Designing a nanobody against a DUF4258 domain protein

The target, a DUF4258 domain-containing protein from a Candidatus Woesearchaeota archaeon: MQIHYTEHAQKRMKQRAITLPEVEHVLMHPTFVLKHTDGRNESGGTINNRKIRVIFTLQEKHIKVITVI

The starting nanobody: EVQLVESGGGLVQPGGSLRLSCVGSGRSFSRYDFGWYRQAPGQEPEFLARIFGPEVKFYADSVKGRFTISRDLAKSTVYLQMDYLKPEDTAVYYCNAASFAESKWAWGQGTQVTVSS

Predicted complex (target, then binder):
Amino acid sequence: MQIHYTEHAQKRMKQRAITLPEVEHVLMHPTFVLKHTDGRNESGGTINNRKIRVIFTLQEKHIKVITVI
Amino acid sequence: EVQLVESGGGLVQPGGSLRLSCVGSGRSFSRYDFGWYRQAPGQEPEFLARIFGPEVKFYADSVKGRFTISRDLAKSTVYLQMDYLKPEDTAVYYCNAASFAESKWAWGQGTQVTVSS
């Protein structure tokens, strides 16, 4: 499994009813990408009129999702 | 800004193989993540594979085990090795690049792959 989720990210996904397939879709089909000043990456997209933003870092062998907004 | 040029498409028989190349230009090639996508006439675009950094690779279930994405930074090139091709793989294949640092996104113009006996 090449996408790992922090406990914080999992909690945010439950709180916001965001699913694993939706996060994966945004990672592979972003409508925007950017890098935060602290070095974290962000991919954003819209699914069913809902804007989803995925904050992640790239590790040696996986993506680590820090939070989802 | 990066410019992408795909090549390596063509006509191949079912069961055959092709290797697509996507040559990038621009100073930032090493900082981009790359993907391969395809679109058949009358269909929505389909994600196939994406590579983040040097080794983190993702594949669509429809091509997993048959397609392999790779990159060569020295040649500024990303590859898609396609094996065991089926008629259903017939499409225009596009490469895509994204730079998180520059907030930029680029597509190539596409290369046609036709799988037919």

The site comprises the target's helical Leu27 and Met28, loop residues including Gln2, His29, Pro30 and Gln59 to His62, and strand residues including Ile3, Val33 to Lys35, Phe56, Leu58 and Ile63. The nanobody meets it with CDR2, CDR3 and the framework residues Tyr37 and Phe47. Numbering is sequential along each chain, not by an antibody scheme, and every mutation is in the nanobody. All structures and outcomes are computed predictions, untested by experiment.

1. The first round puts threonine in place of Val56 in CDR2 and serine in place of Lys104 in CDR3. Predicted affinity decreases sharply. Val56 lies against the target's Leu58, Lys61 and His62, while Lys104 only grazes the target's Val33. The variant has no reliable pose, and neither mutation can be singled out.

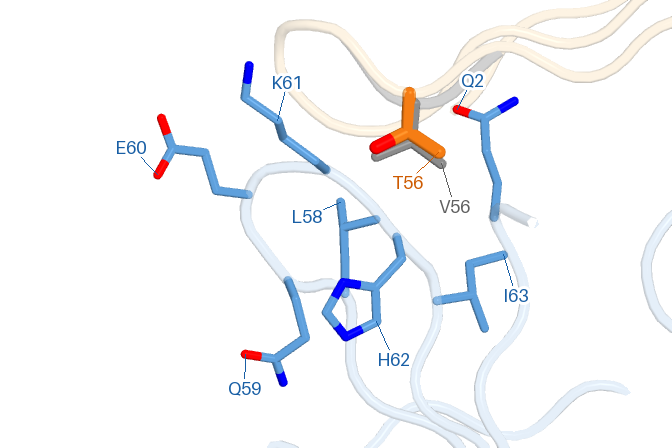
Threonine in place of Val56, overlaid on the earlier pose near the target's Leu58, Lys61 and His62, with the old side chain gray, the new one orange and target residues blue. Dashes in these pictures mark polar contacts in a single prediction; the text follows the consensus of the predictions, so the two can differ.

2. With histidine in place of Val56 and asparagine in place of Trp105 in CDR3, the variant scores far below the starting design. His56 keeps the target's Leu58 but exchanges Lys61 and His62 for Gln59, and Asn105 hydrogen-bonds to the target's Pro30 backbone. The pose shifts, costing contacts with the target's Gln2 and Val33.

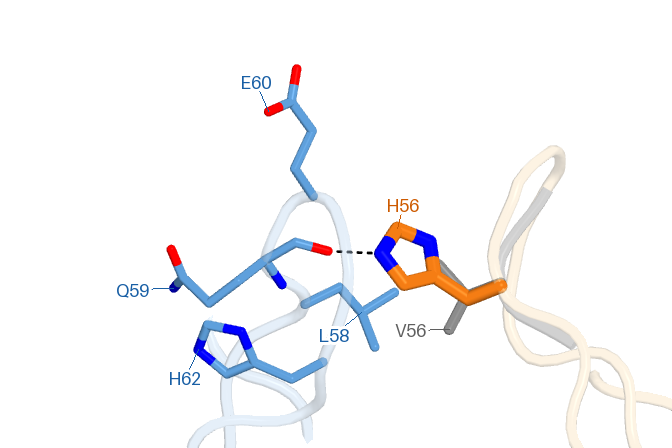
Histidine in place of Val56 near the target's Leu58 and Gln59, with the old binder overlaid on the new pose.

3. Histidine in place of Val56, alone, is far inferior by the score. No dependable pose emerges. A larger, polar ring probably fits poorly where compact valine meets the target's Leu58.

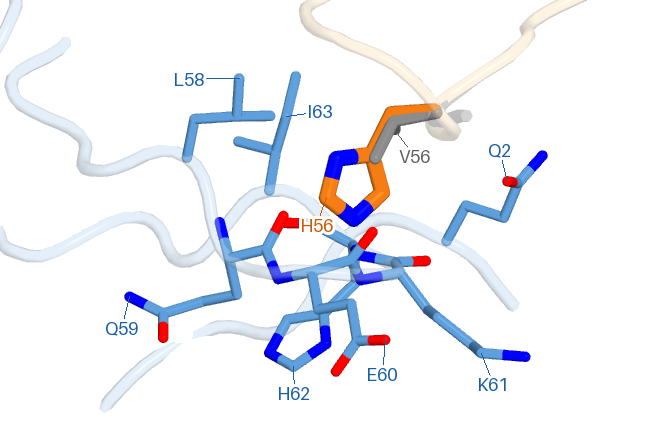
Histidine in place of Val56, overlaid on the earlier pose near the target's Leu58 to Ile63.

4. Valine in place of Arg50 in CDR2, with arginine in place of Ser99 in CDR3, greatly decreases predicted affinity. Arg50 rests on the target's Met28, and Ser99 brushes its Val33. Shortening one side chain could remove packing and lengthening the other could cause crowding, but the pose is too uncertain to tell.

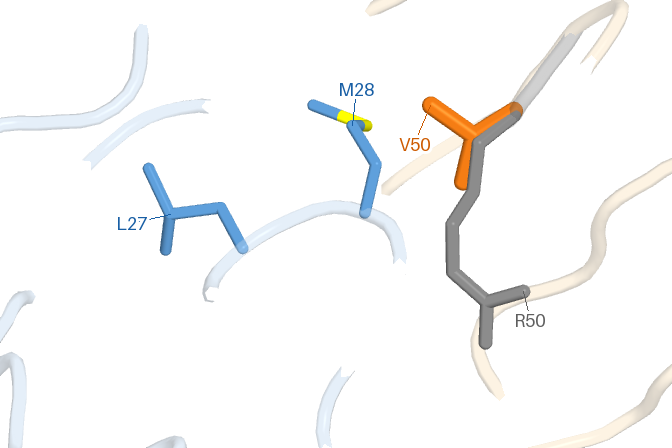
Valine in place of Arg50, overlaid on the earlier pose near the target's Leu27 and Met28.

5. This round combines isoleucine in place of Ala98 with asparagine in place of Trp105, both in CDR3. Predicted affinity increases. Ala98 hardly reaches the target's Val33, whereas the longer isoleucine packs against both Val33 and Pro30, a nonpolar pair suited to it. Asn105 turns a glancing contact with Pro30 into a hydrogen bond to its backbone. Either could account for the gain, and both are carried forward in the best design so far.

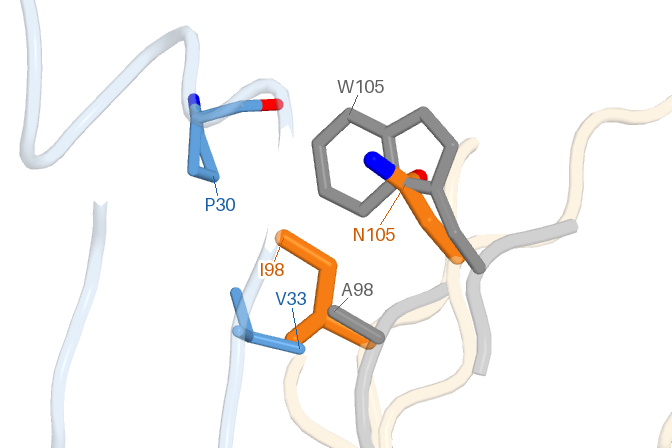
Isoleucine in place of Ala98 and asparagine in place of Trp105, beside the target's Pro30 and Val33.

6. With tyrosine in place of Phe52 and histidine in place of Glu55, both in CDR2, the variant scores about level with the best design so far. Tyr52 keeps the target's Leu58 and Ile63, gives up Met28 and hydrogen-bonds to the Leu27 backbone. His55 removes a negative charge near the target's Glu60 and touches Glu60 and Lys61. Lost contacts with the target's Pro30 may offset these gains. Neither mutation is kept.

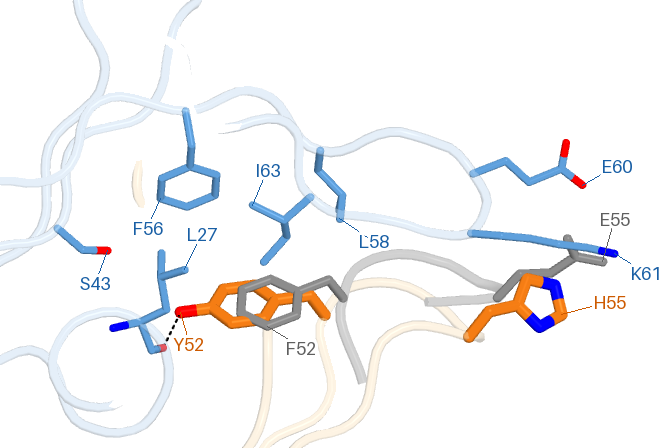
Tyrosine in place of Phe52 and histidine in place of Glu55, near the target's Leu27, Leu58, Glu60, Lys61 and Ile63.

7. Isoleucine in place of Phe58 in CDR2 is superior by the score. Both side chains contact the target's Gln2, Ile3, Met28 and Ile63, and the nanobody's Ala101 now reaches the target's Lys35. The smaller, branched side chain may fit this largely nonpolar patch better than a flat ring. The variant becomes the best design so far.

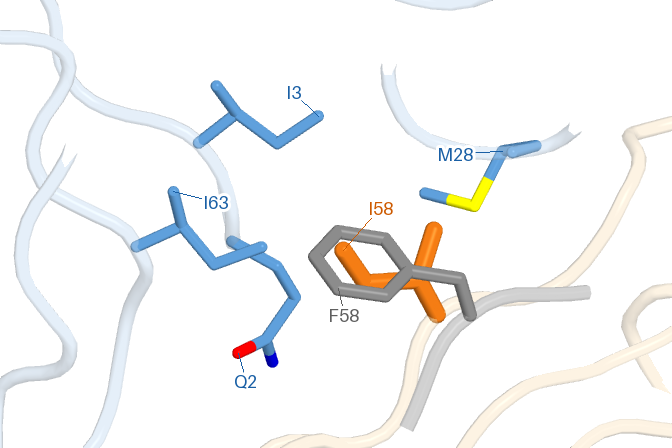
Isoleucine in place of Phe58 among the target's Gln2, Ile3, Met28 and Ile63.

8. Tyrosine in place of Phe52, with tryptophan in place of Phe100 in CDR3, scores far below the best design so far. Phe52 lies on the target's Met28, Phe56, Leu58 and Ile63. Phe100 spans the target's Val33 to Lys35, Asn41, Glu42 and Phe56, with a backbone-to-backbone hydrogen bond to Lys35. With both rings enlarged, no reliable pose is found.

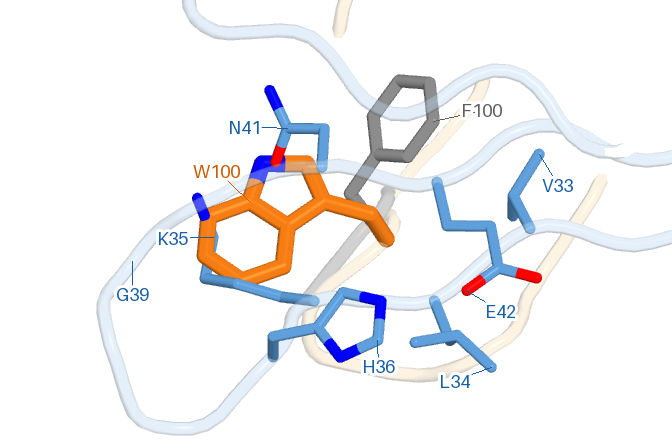
Tryptophan in place of Phe100, overlaid on the earlier pose near the target's Val33 to His36, Asn41 and Glu42.

9. When tyrosine in place of Phe52 accompanies threonine in place of Lys57 in CDR2, predicted affinity decreases steeply. Phe52 occupies a hydrophobic patch, while Lys57 by now only skims the target's Gln2. The variant's placement is uncertain, and this round cannot separate the two effects.

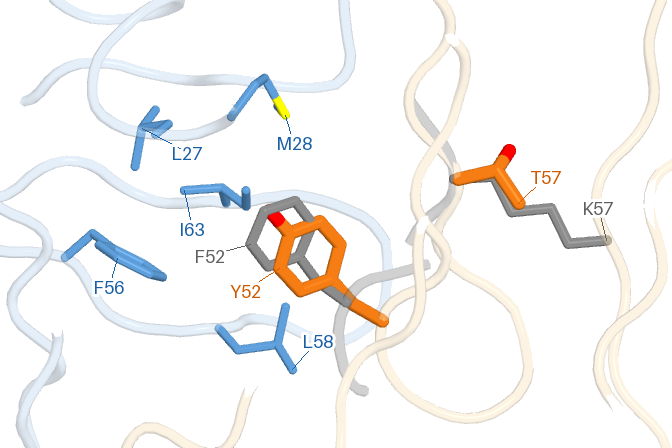
Tyrosine in place of Phe52 and threonine in place of Lys57, overlaid on the earlier pose near the target's Met28, Phe56, Leu58 and Ile63.

10. Tryptophan in place of Ile98, with asparagine in place of Phe100, is much inferior by the score. Trp98 still covers the target's Pro30 and Val33, but small, polar Asn100 retains only Leu34 and Lys35. The pose shifts, and the nanobody's Arg50 and Phe52 leave the target's Met28. Lost ring packing, added bulk or both may be responsible.

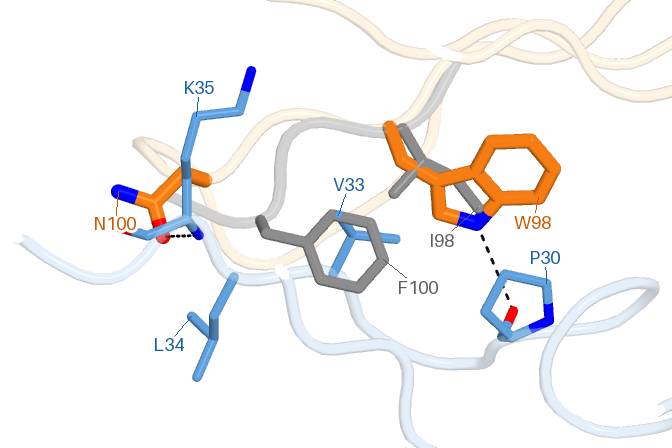
Asparagine in place of Phe100 and tryptophan in place of Ile98, near the target's Pro30 and Val33 to Lys35, with the old binder overlaid on the new pose.

11. Tryptophan in place of Phe100, alone, scores far below the best design so far. It touches the same target residues but loses the backbone hydrogen bond to Lys35. The nanobody's Val56, Ile98 and Ala101 also lose contacts, suggesting that the larger ring props the interface apart.

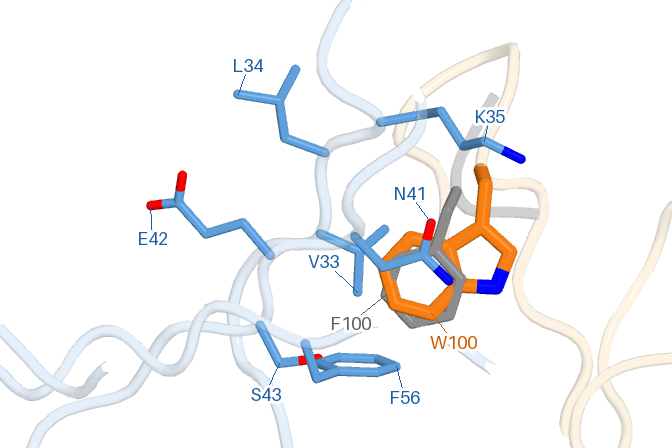
Tryptophan in place of Phe100 among the target's Val33 to Lys35, Asn41, Glu42 and Phe56.

12. Serine in place of Ala101 in CDR3 leaves predicted affinity essentially unchanged. Both small side chains touch the target's Lys35, and the hydroxyl adds no hydrogen bond to the target. Alanine stays.

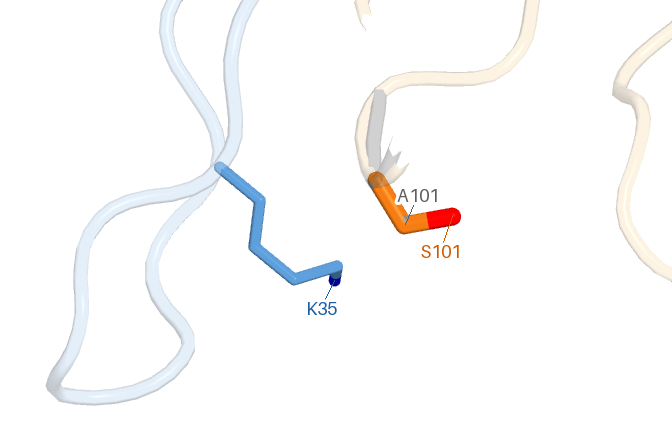
Serine in place of Ala101 beside the target's Lys35.

13. Threonine in place of Lys57, alone, brings a large decrease in predicted affinity. Both residues make only slight contact with the target's Gln2, although the nanobody's Ala101 loses the target's Lys35. The contacts do not explain so large an effect.

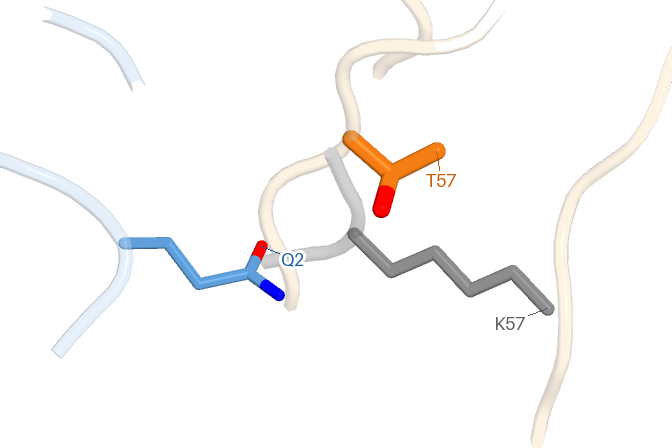
Threonine in place of Lys57 beside the target's Gln2.

14. Histidine in place of Val56, now alongside Ile58, Ile98 and Asn105, scores far below the best design so far. As in round 3, no convincing pose appears, so those mutations apparently do not help the ring fit near the target's Leu58, Lys61 and His62.

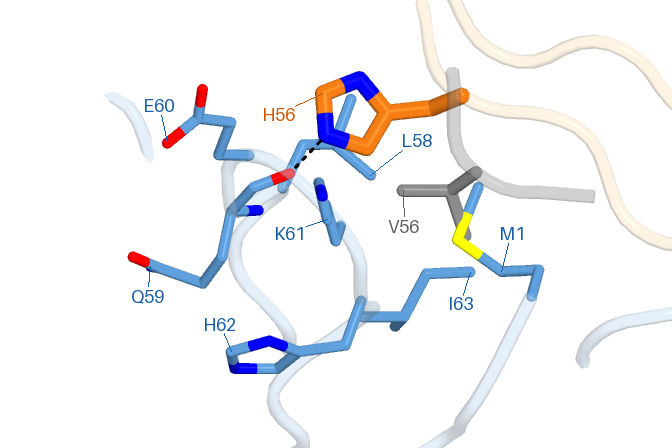
Histidine in place of Val56 near the target's Leu58 to Ile63.

15. With valine in place of Asp33 in CDR1, predicted affinity decreases greatly. Neither residue steadily touches the target, yet the nanobody's Arg50 and Phe52 lose the target's Met28, and its Val56 trades the target's Leu58 for Ile63. The aspartate may help position CDR2, perhaps through the opposite charge of Arg50.

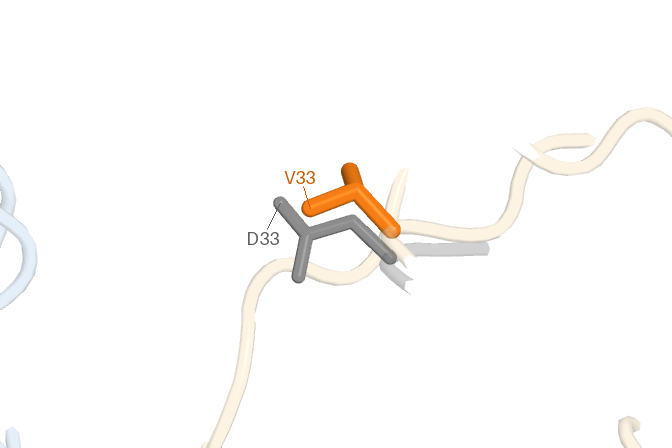
Valine in place of Asp33, with no target residue close enough to show.

16. Histidine in place of Val56, with tryptophan in place of Phe100, is far inferior by the score. Each adds bulk at a well-packed position and is unfavorable alone. Together they yield no trustworthy pose.

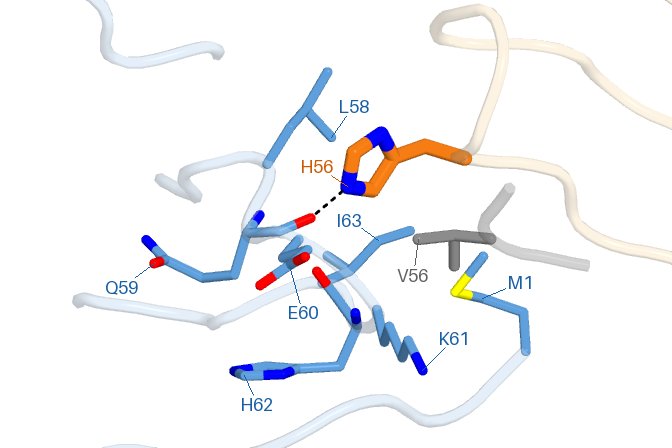
Histidine in place of Val56 near the target's Met1 and Leu58 to Ile63.

17. Tyrosine in place of Phe52, alone, scores far below the best design so far. The pose is unresolved, and the hydroxyl may be hard to accommodate among the target's Met28, Phe56, Leu58 and Ile63. Tyrosine is tolerated in round 6, alongside the nanobody's His55 and Phe58, so its cost seems to depend on its neighbors.

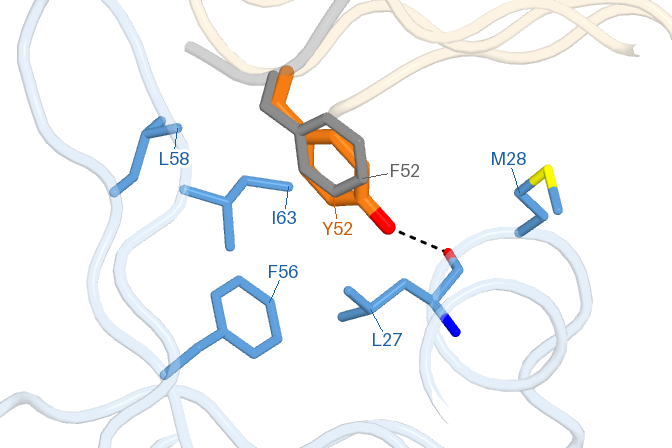
Tyrosine in place of Phe52 near the target's Leu27, Met28, Phe56, Leu58 and Ile63.

The best design overall comes from round 7 and carries Ile58, Ile98 and Asn105. It scores far above the start, with a confidently predicted interface.

Its sequence: EVQLVESGGGLVQPGGSLRLSCVGSGRSFSRYDFGWYRQAPGQEPEFLARIFGPEVKIYADSVKGRFTISRDLAKSTVYLQMDYLKPEDTAVYYCNAISFAESKNAWGQGTQVTVSS

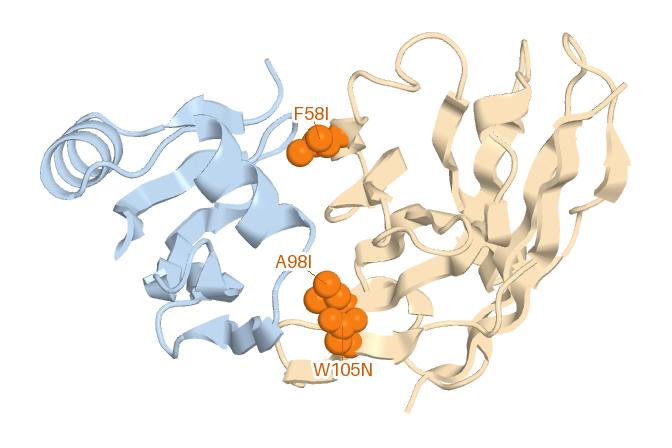
The final complex, with the target pale blue, the nanobody pale orange and the changed side chains as orange spheres.

For this target, the predictions favor nonpolar side chains of closely matched size. The nanobody's Tyr37, Phe47, Arg50, Phe52 and Ile58 surround the target's Met28, with isoleucine preferred to phenylalanine at position 58. Compact Val56 suits the target's Leu58. In CDR3, Ile98 covers the target's Pro30 and Val33, though its benefit is not separated from that of Asn105, whose hydrogen bond is not evident in the final model. Phe100 supplies broad ring packing, and position 101 accepts alanine or serine. The nanobody's Tyr37, Phe100 and Ser103 hydrogen-bond to the target's backbone at Met28, Lys35 and Val33, respectively.

The predictions disfavor histidine at nanobody position 56, tryptophan at 100 and, in most settings tried, tyrosine at 52. They also favor retaining the nanobody's Asp33 and Lys57, which show that a residue can matter while making little or no contact with the target.